The binder, a nanobody, covers a patch of the Clp protease adaptor protein ClpS where a partly acidic loop meets helices bearing both hydrophobic and charged side chains. Nothing here comes from an experiment: every structure and every change in binding is a model's prediction.

Target sequence: MATIEKTQTETDVLEYVAINNEIVLFNDDVNTFDHVINTLIRVCHHEELQAEQCALLVHYKGKCVVKTGTFDELKPQCSSLLEAGLSAEII

Starting binder sequence: QVQLQESGGGLVQPGGSLRLSCAASGFTVSSGPMSWVRQAPGEGREWVSVIFGISGRTYYVDSVKGRFTIARDNVKNTLYLLMDSLKSDDTAVYYCAKDMILKLSGPNDYWGQGTQVTVSS

In silico complex, binder last:
Amino acid sequence: MATIEKTQTETDVLEYVAINNEIVLFNDDVNTFDHVINTLIRVCHHEELQAEQCALLVHYKGKCVVKTGTFDELKPQCSSLLEAGLSAEII
Amino acid sequence: QVQLQESGGGLVQPGGSLRLSCAASGFTVSSGPMSWVRQAPGEGREWVSVIFGISGRTYYVDSVKGRFTIARDNVKNTLYLLMDSLKSDDTAVYYCAKDMILKLSGPNDYWGQGTQVTVSS
């Protein structure tokens, strides 16, 4: 009785699964740990612990990968990080 | 206005122990990252330890791991640094810092006057 008479509606784009881009956050001498952490949570949807570890890596190593994905996915996030005053690039 | 007052420094022999205190006002010590930073004579600033606000997770520079412990008391609104097995290389002015700038080479907005720790044989 309970059957889904269904047309397959899988119209997803043919998967061009190319996770070949990264947003990299770089060290700077103007932003605080708290600002960086809160911005990563808000913009890149980090959990708090992830954002804390990224901020430490940026401090210790000069940079941290904060998000991976396609260029189109990353572009708005990278733009938001730049608007927040952070030093971010898509690589 | 944010104020931070360090205390508890002093002269100690190698292998000795000290407890530094940082009394905070104008904010709650658990509301964001709190750090200890030190500066030896003629050297740049060195981050020593951080405790993150909500998570309470702690991190230490490698040279003090296993010897130093950062802690906070939310009732007294005070940050601590428990220092054991002190070495002459630990000699520095120690600063309590609220929410550091990523690079420590520039000016910082929120730390106290510092407390001198001297480890002398």
């Amino acid at each position: 009785m309970a059957t889904i008479e269904k047309t397959q509606t899988e119209t997803d784009v043919l998967e061009y699964v190319a996770i070949n881009n990264e947003i990299v956050l770089f060290n700077d001498d103007v932003n605080t740990f708290d600002h960086v952490i809160n911005t990563l949570i808000r913009v890149c949807h980090h959990e708090e612990l992830q954002a804390e570890q990224c901020a430490l890596l940026v401090h210790y190593k000069g940079k941290c990968v904060v998000k991976t994905g396609t260029f189109d996915e990353l572009k708005p996030q990278c733009s938001s990080l730049l608007e927040a005053g952070l030093s971010a690039e898509i690589i | 206005q944010v104020q931070l007052q360090e205390s508890g420094g002093g002269l100690v022999q190698p292998g000795g122990s000290l407890r530094l205190s940082c009394a905070a006002s104008g904010f709650t010590v658990s509301s964001g990252p709190m750090s200890w930073v030190r500066q030896a004579p003629g050297e740049g600033r060195e981050w020593v330890s951080v405790i993150f606000g909500i998570s309470g997770r702690t991190y230490y520079v490698d040279s003090v791991k296993g010897r130093f412990t950062i802690a906070r008391d939310n009732v007294k609104n005070t940050l601590y640094l428990l220092m054991d097995s002190l070495k002459s290389d630990d000699t520095a002015v120690y600063y309590c810092a609220k929410d550091m700038i990523l690079k420590l080479s520039g000016p910082n907005d929120y730390w106290g006057q510092g407390t001198q720790v001297t480890v002398s044989s």

Residues are numbered sequentially along each chain, not by an antibody scheme. Every edit is made to the binder, and each candidate is compared with the working design, the best so far, which at first is the starting sequence.

## Candidate 1

Binder Phe52 rests against target Ile37, Glu52 and Leu56, and binder Ile101 against target Asp29 and Val30. With asparagine in place of Phe52 and leucine in place of Ile101, does the binder retain less affinity?

Result: Yes, it is predicted to retain far less. The model cannot place the binder reliably. Losing the aromatic ring is a plausible cause, though this pair does not separate the edits.

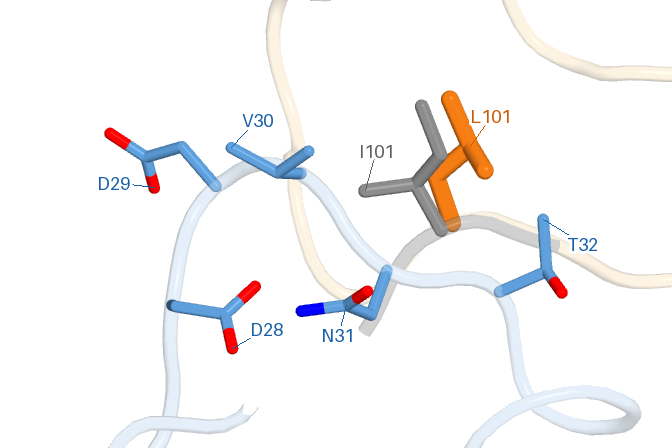
Leucine in place of Ile101 beside target Asp28 to Thr32, with the old side chain gray, the new one orange and target residues blue. In every panel, a dashed line is a polar contact in that particular model; some don't hold up in repeat predictions, and the text doesn't count them.

## Candidate 2

Binder Leu102 nestles against target Phe33 and Val36, while its backbone hydrogen-bonds to target Asn31 and His59. Is a binder with serine in place of Leu102 likely to gain or lose affinity?

Result: A large loss is predicted, and no dependable binding arrangement emerges. Serine is probably too small and polar for this hydrophobic spot.

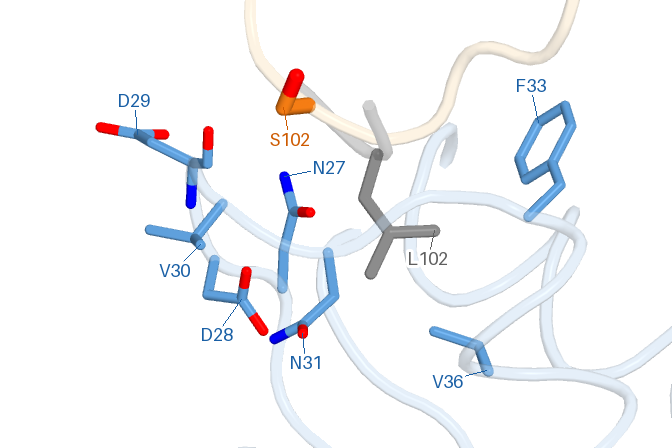
Serine in place of Leu102, with target Asn31, Phe33 and Val36.

## Candidate 3

Binder Phe52 lies across target Ile37, Glu52 and Leu56. Which way does tryptophan in place of Phe52 shift affinity?

Result: Steeply downward, in the prediction. The binder's placement becomes uncertain, so contacts offer no explanation, but the larger double ring may not fit against the helices.

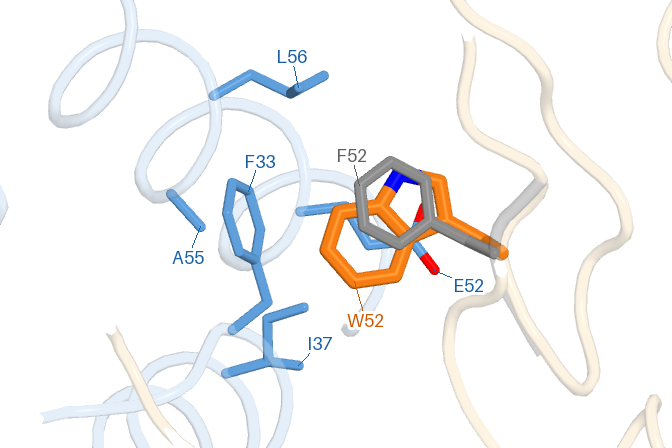
Tryptophan in place of Phe52, overlaid on the working design's pose, with target Ile37, Glu52 and Leu56.

## Candidate 4

Binder Pro33 in CDR1 leans on target Asp34, and binder Ile54 in CDR2 grazes target Glu48. What is the verdict on threonine in place of Pro33 and arginine in place of Ile54?

Result: Favorable, with stronger predicted binding, and both edits enter the working design. Thr33 hydrogen-bonds to target Asp34 through backbone and side chain, whereas proline has no hydrogen to donate. Arg54 forms a salt bridge with target Glu48 and a hydrogen bond with target Asn38. Either edit could carry the gain.

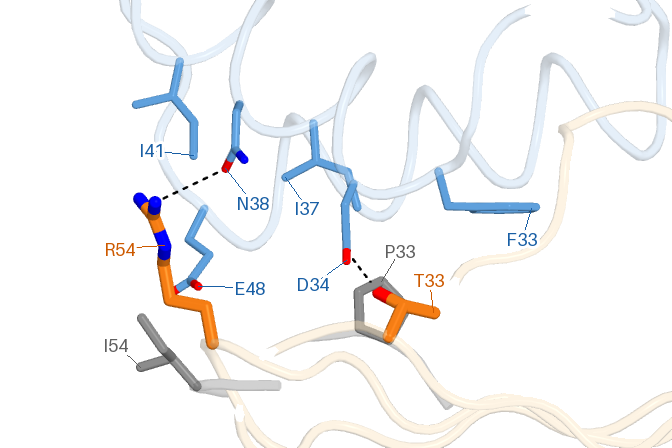
Threonine in place of Pro33 and arginine in place of Ile54, with target Asp34, Asn38 and Glu48.

## Candidate 5

Binder Gly32 only brushes target Asp34, and binder Pro107 has no lasting partner. Does affinity fall with tyrosine in place of Gly32 and arginine in place of Pro107?

Result: No, computed affinity rises, and both edits are kept. Tyr32 and Arg107 just reach target Asp34 and Asp29, respectively, while binder Trp47 gains contact with target His59. These contacts explain little, although positive charge near the acidic loop may help.

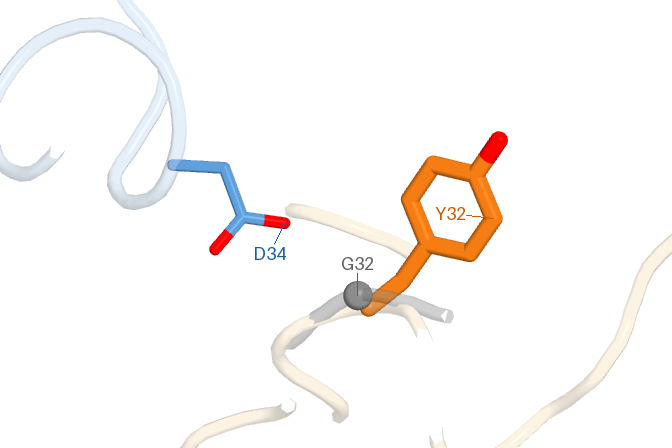
Tyrosine in place of Gly32, with target Asp34.

## Candidate 6

Binder Ile101 in CDR3 lies along target Asp29, Val30 and Asn31. Is leucine in place of Ile101 likely to bring a gain or a loss?

Result: Likely neither; predicted affinity holds, and the working design keeps isoleucine. Leu101 meets target Val30 and Thr32, apparently an even trade. This points to the edit at binder position 52 as the main problem in candidate 1.

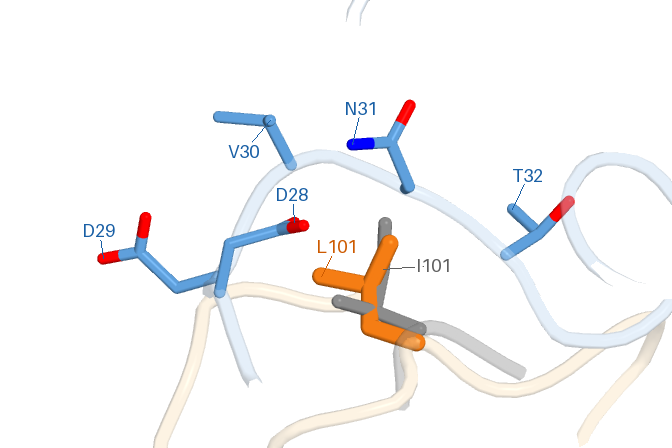
Leucine in place of Ile101, with target Asp28 to Thr32.

## Candidate 7

Binder Arg54 engages target Asn38 and Glu48, while binder Leu102 sits among target Thr32, Phe33, Val36 and Val58. Where does affinity move with tyrosine in place of both Arg54 and Leu102?

Result: Downward, the model predicts. Tyr54 touches target Glu48 without a salt bridge. Tyr102 reaches further, adding hydrogen bonds to target Asp28 and the backbone of target Phe26, but binder Met100 stops resting on target Phe33. The bulkier ring may disturb its neighbor, though either edit could be responsible.

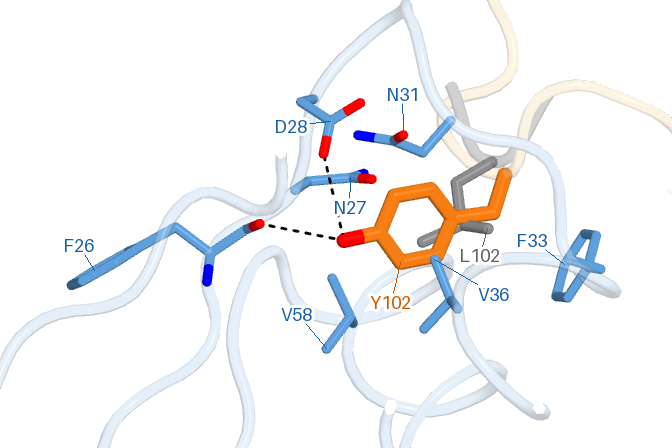
Tyrosine in place of Leu102, with target Phe26, Asp28, Phe33, Val36 and Val58.

## Candidate 8

Binder Leu102 contacts target Phe33, Val36 and Val58. What is the binding verdict on aspartate in place of Leu102?

Result: Unfavorable, with much weaker binding expected. Asp102 keeps no stable contact, and binder Met100 loses its backbone hydrogen bond to target Phe33. Burying a charge among hydrophobic side chains probably costs too much.

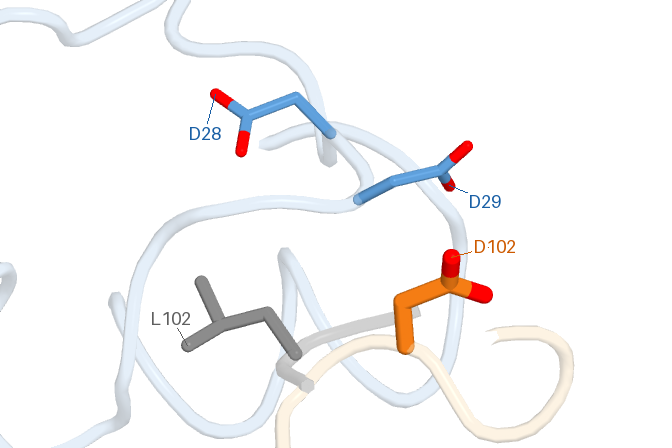
Aspartate in place of Leu102, with the previous binder overlaid on the new pose near target Asp28 and Asp29.

## Candidate 9

Binder Phe52 covers target Ile37, Glu52 and Leu56, and binder Leu102 covers target Phe33, Val36 and Val58. Is less affinity retained with histidine in place of Phe52 and lysine in place of Leu102?

Result: Yes, far less, as modelled. His52 keeps only target Glu52, and Lys102 lies against target Asp29 instead of the helices. Both positions give up their hydrophobic contacts, which likely explains the drop.

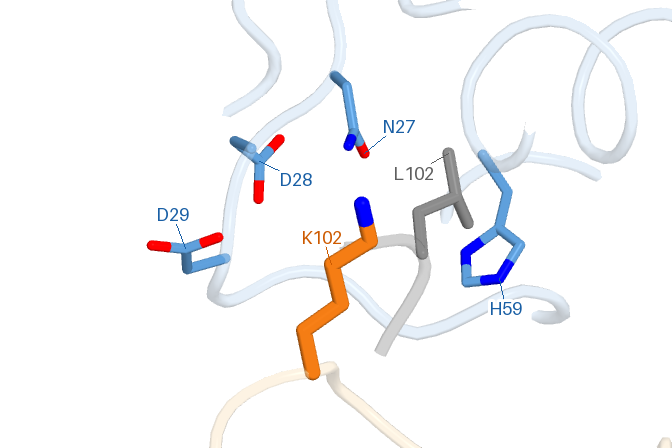
Lysine in place of Leu102, with the previous binder overlaid on the new pose near target Asp28, Asp29 and His59.

## Candidate 10

Binder Ile101 touches target Asp29, Val30 and Asn31. Would the binder gain or lose affinity with proline in place of Ile101?

Result: It is predicted to gain, and proline joins the working design. Pro101 rests only on target Asp29, but binder Asp99 gains a hydrogen bond to the backbone of target Phe33, and the backbone of binder Lys103 gains one to target Asn27. Proline's rigid ring may hold CDR3 in a shape that suits these neighbors.

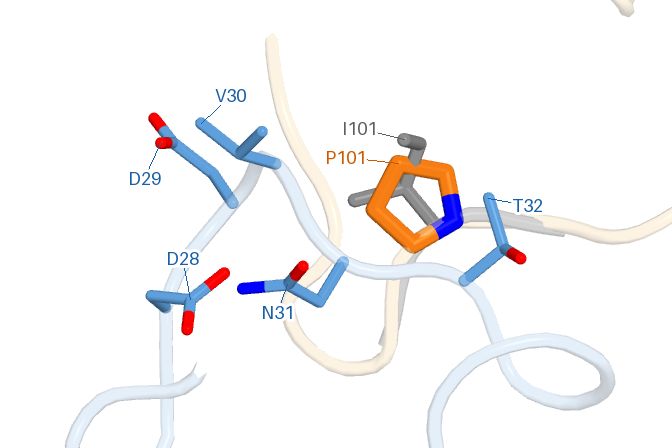
Proline in place of Ile101, with target Asp28 to Thr32.

## Candidate 11

Binder Val50 skims target Leu56, and binder Lys103 runs along target Asn27, Asp28 and Asp29. In which direction do tyrosine in place of Val50 and histidine in place of Lys103 push affinity?

Result: Downward; computed affinity drops. Tyr50 meets target Phe33 and Leu56 and hydrogen-bonds to target His59, but His103 loses the hydrogen bond to target Asn27 and the packing against target Asp28. Lysine's charge may suit the acidic loop better, or the tyrosine may crowd its neighbors.

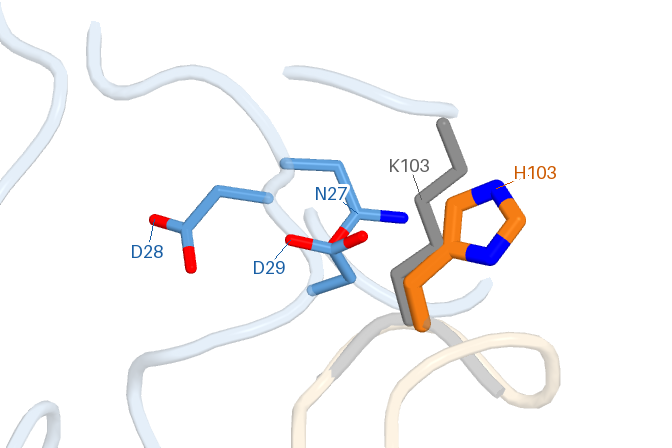
Histidine in place of Lys103, with target Asn27, Asp28 and Asp29.

## Candidate 12

Binder Pro101 sits against target Asp29. How does glutamate in place of Pro101 fare?

Result: Unfavorably, with weaker predicted binding. Glu101 hardly engages the target, and binder Lys103 loses its backbone hydrogen bond with target Asp28, although binder Arg107 gains a salt bridge to target Asp29. Added flexibility and negative charge near an acidic loop may both hurt.

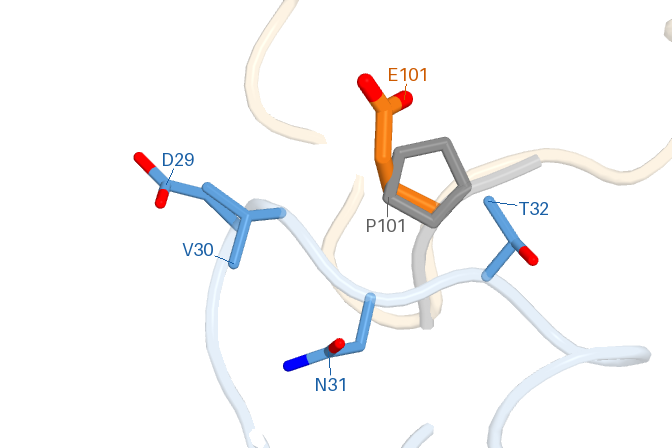
Glutamate in place of Pro101, with target Asp29 to Thr32.

## Candidate 13

Binder Arg57 lies on target Leu49 and forms a salt bridge with target Glu52, while binder Pro101 meets target Asp29. Does the binder hold less affinity with isoleucine in place of Arg57 and tyrosine in place of Pro101?

Result: Yes, less is predicted. Tyr101 spreads over target Asp29 to Thr32, but Ile57 scarcely reaches the target, and binder Lys103 loses its hydrogen bond to target Asn27. The missing salt bridge and a looser CDR3 are both plausible causes.

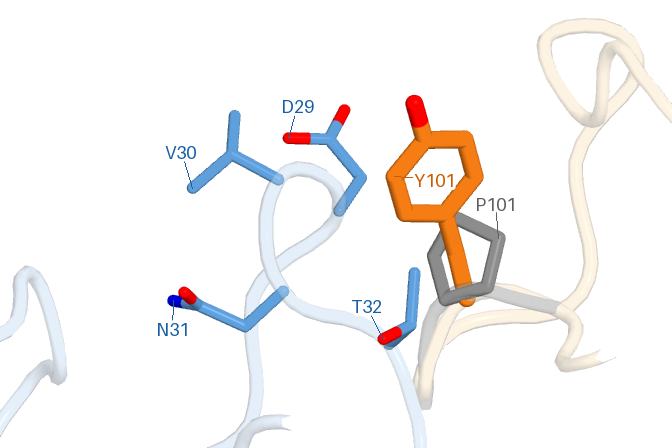
Tyrosine in place of Pro101, with target Asp29 to Thr32.

## Candidate 14

Binder Pro101 contacts target Asp29, and binder Leu104 grazes target His59. Is a gain or a loss likelier with leucine in place of Pro101 and alanine in place of Leu104?

Result: Neither; modelled affinity is about the same, so the working design stands. Leu101 touches target Thr32 and its backbone hydrogen-bonds to target His59, which Ala104 still grazes. Elsewhere, new contacts with target Tyr60 may offset lost hydrogen bonds to target Gln53 and Thr32.

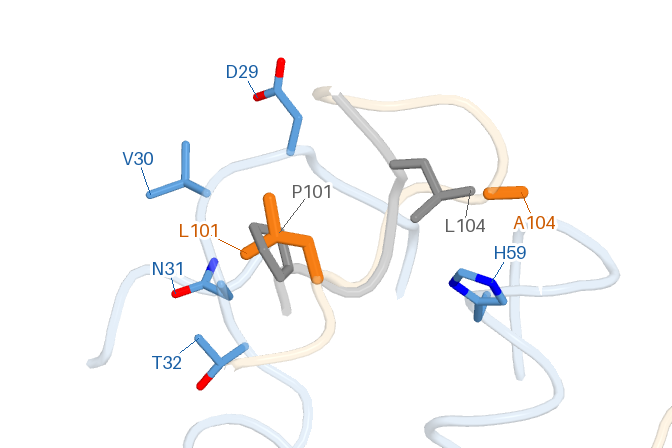
Leucine in place of Pro101 and alanine in place of Leu104, with target Asp29, Thr32 and His59.

## Candidate 15

Binder Arg57 engages target Leu49 and Glu52, and binder Met100 pairs backbone to backbone with target Phe33. Which way does affinity go with asparagine in place of Arg57 and alanine in place of Met100?

Result: It is expected to go down. Ala100 keeps the backbone bond, while Asn57 loses target Leu49 and offers target Glu52 only a hydrogen bond. Losing arginine's reach and charge may be the cause, but the smaller side chain at position 100 could also matter.

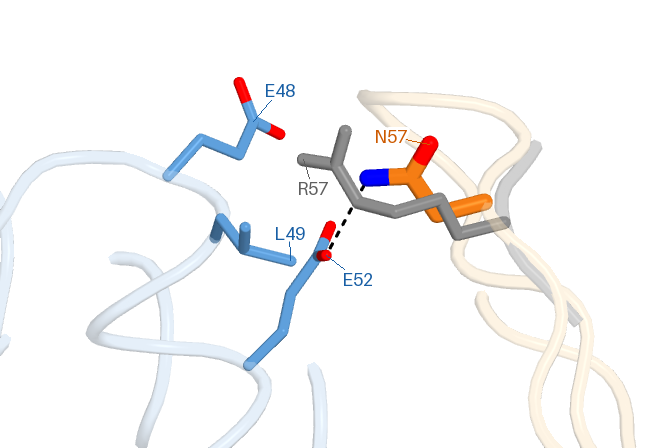
Asparagine in place of Arg57, with target Glu48, Leu49 and Glu52.

## Candidate 16

Binder Pro101 rests on target Asp29, while binder Asn108 makes no persistent contact. What is the verdict on leucine in place of Pro101 and aspartate in place of Asn108?

Result: Unfavorable; computed binding weakens. Leu101 touches target Val30, Asp108 finds no partner, and binder Lys103 loses its hydrogen bond to target Asn27. Removing proline, adding negative charge against an acidic target, or both may account for this.

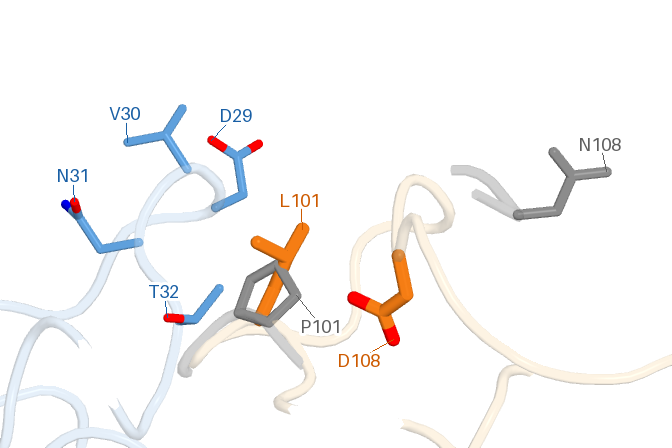
Leucine in place of Pro101 and aspartate in place of Asn108, with target Asp29 to Thr32.

## Candidate 17

Binder Arg54 lies against target Glu48 and forms a salt bridge with it. Does histidine in place of Arg54 leave less affinity?

Result: No, predicted affinity is about the same, and arginine stays. His54 still contacts target Glu48, which suggests that this salt bridge is dispensable.

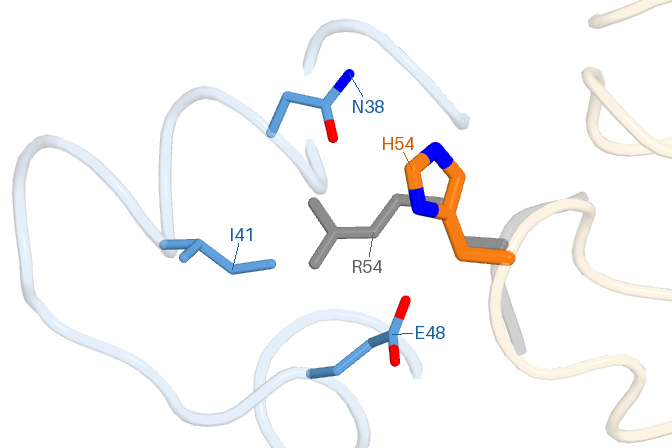
Histidine in place of Arg54, with target Asn38, Ile41 and Glu48.

## Candidate 18

Binder Arg57 meets target Leu49 and Glu52, while binder Tyr59 covers target Gln53 and Leu56 and hydrogen-bonds to the glutamine. Should affinity rise or fall with isoleucine in place of Arg57 and methionine in place of Tyr59?

Result: It is predicted to fall. Ile57 gives up the salt bridge, Met59 keeps the packing without the hydrogen bond, and binder Phe52 loses target Leu56. The lost polar bonds probably matter, though their shares cannot be separated.

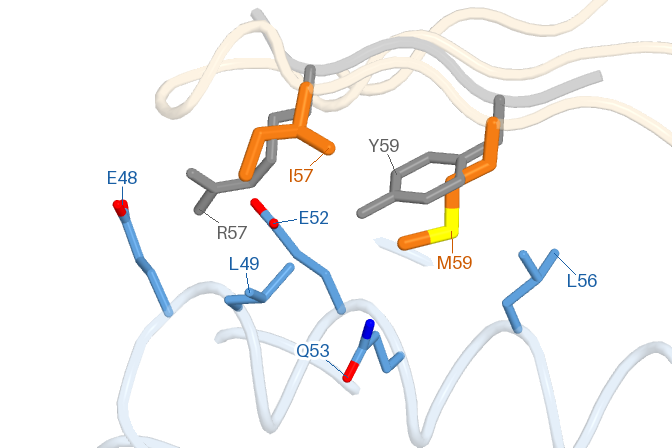
Isoleucine in place of Arg57 and methionine in place of Tyr59, with target Leu49, Glu52, Gln53 and Leu56.

## What the predictions favor

The best design of the series is candidate 10, which ranks far above the start and has a moderately confident predicted interface. It differs from the starting binder by Tyr32, Thr33, Arg54, Pro101 and Arg107.

Final binder sequence: QVQLQESGGGLVQPGGSLRLSCAASGFTVSSYTMSWVRQAPGEGREWVSVIFGRSGRTYYVDSVKGRFTIARDNVKNTLYLLMDSLKSDDTAVYYCAKDMPLKLSGRNDYWGQGTQVTVSS

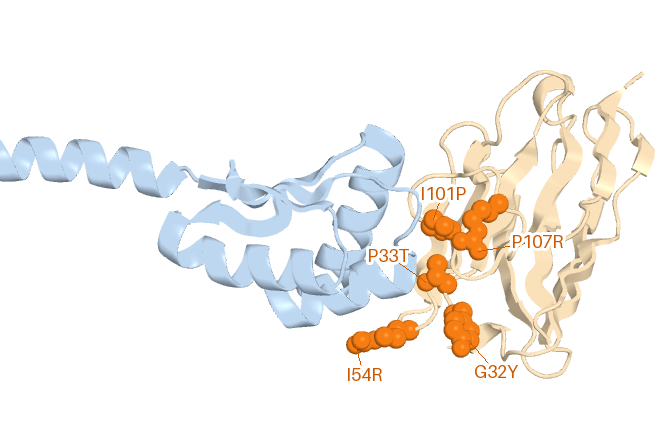
The final complex, with the target pale blue, the binder pale orange and side chains that differ from the start as orange spheres.

Above all, the predictions favor two hydrophobic anchors of fitting size: binder Phe52 against target Ile37 and Leu56, and binder Leu102 against target Phe33, Val36 and Val58. Every candidate that replaces either ranks lower.

Along the target's loop, they favor a CDR3 that preserves the hydrogen bonds running from binder Asp99 to Lys103. Proline suits binder position 101, although leucine with Ala104 does about as well. On the helices, the favored binder offers polar partners: Thr33 for target Asp34, Arg57 for target Glu52, Tyr59 for target Gln53, and arginine or histidine at position 54 for target Glu48. The evidence for binder Thr33, Arg57, Tyr59 and Lys103 comes only from paired edits.

The predictions argue against polar, charged or oversized replacements at the anchors and, more tentatively, against extra negative charge in CDR3 or bulky rings that add contacts while their neighbors lose them.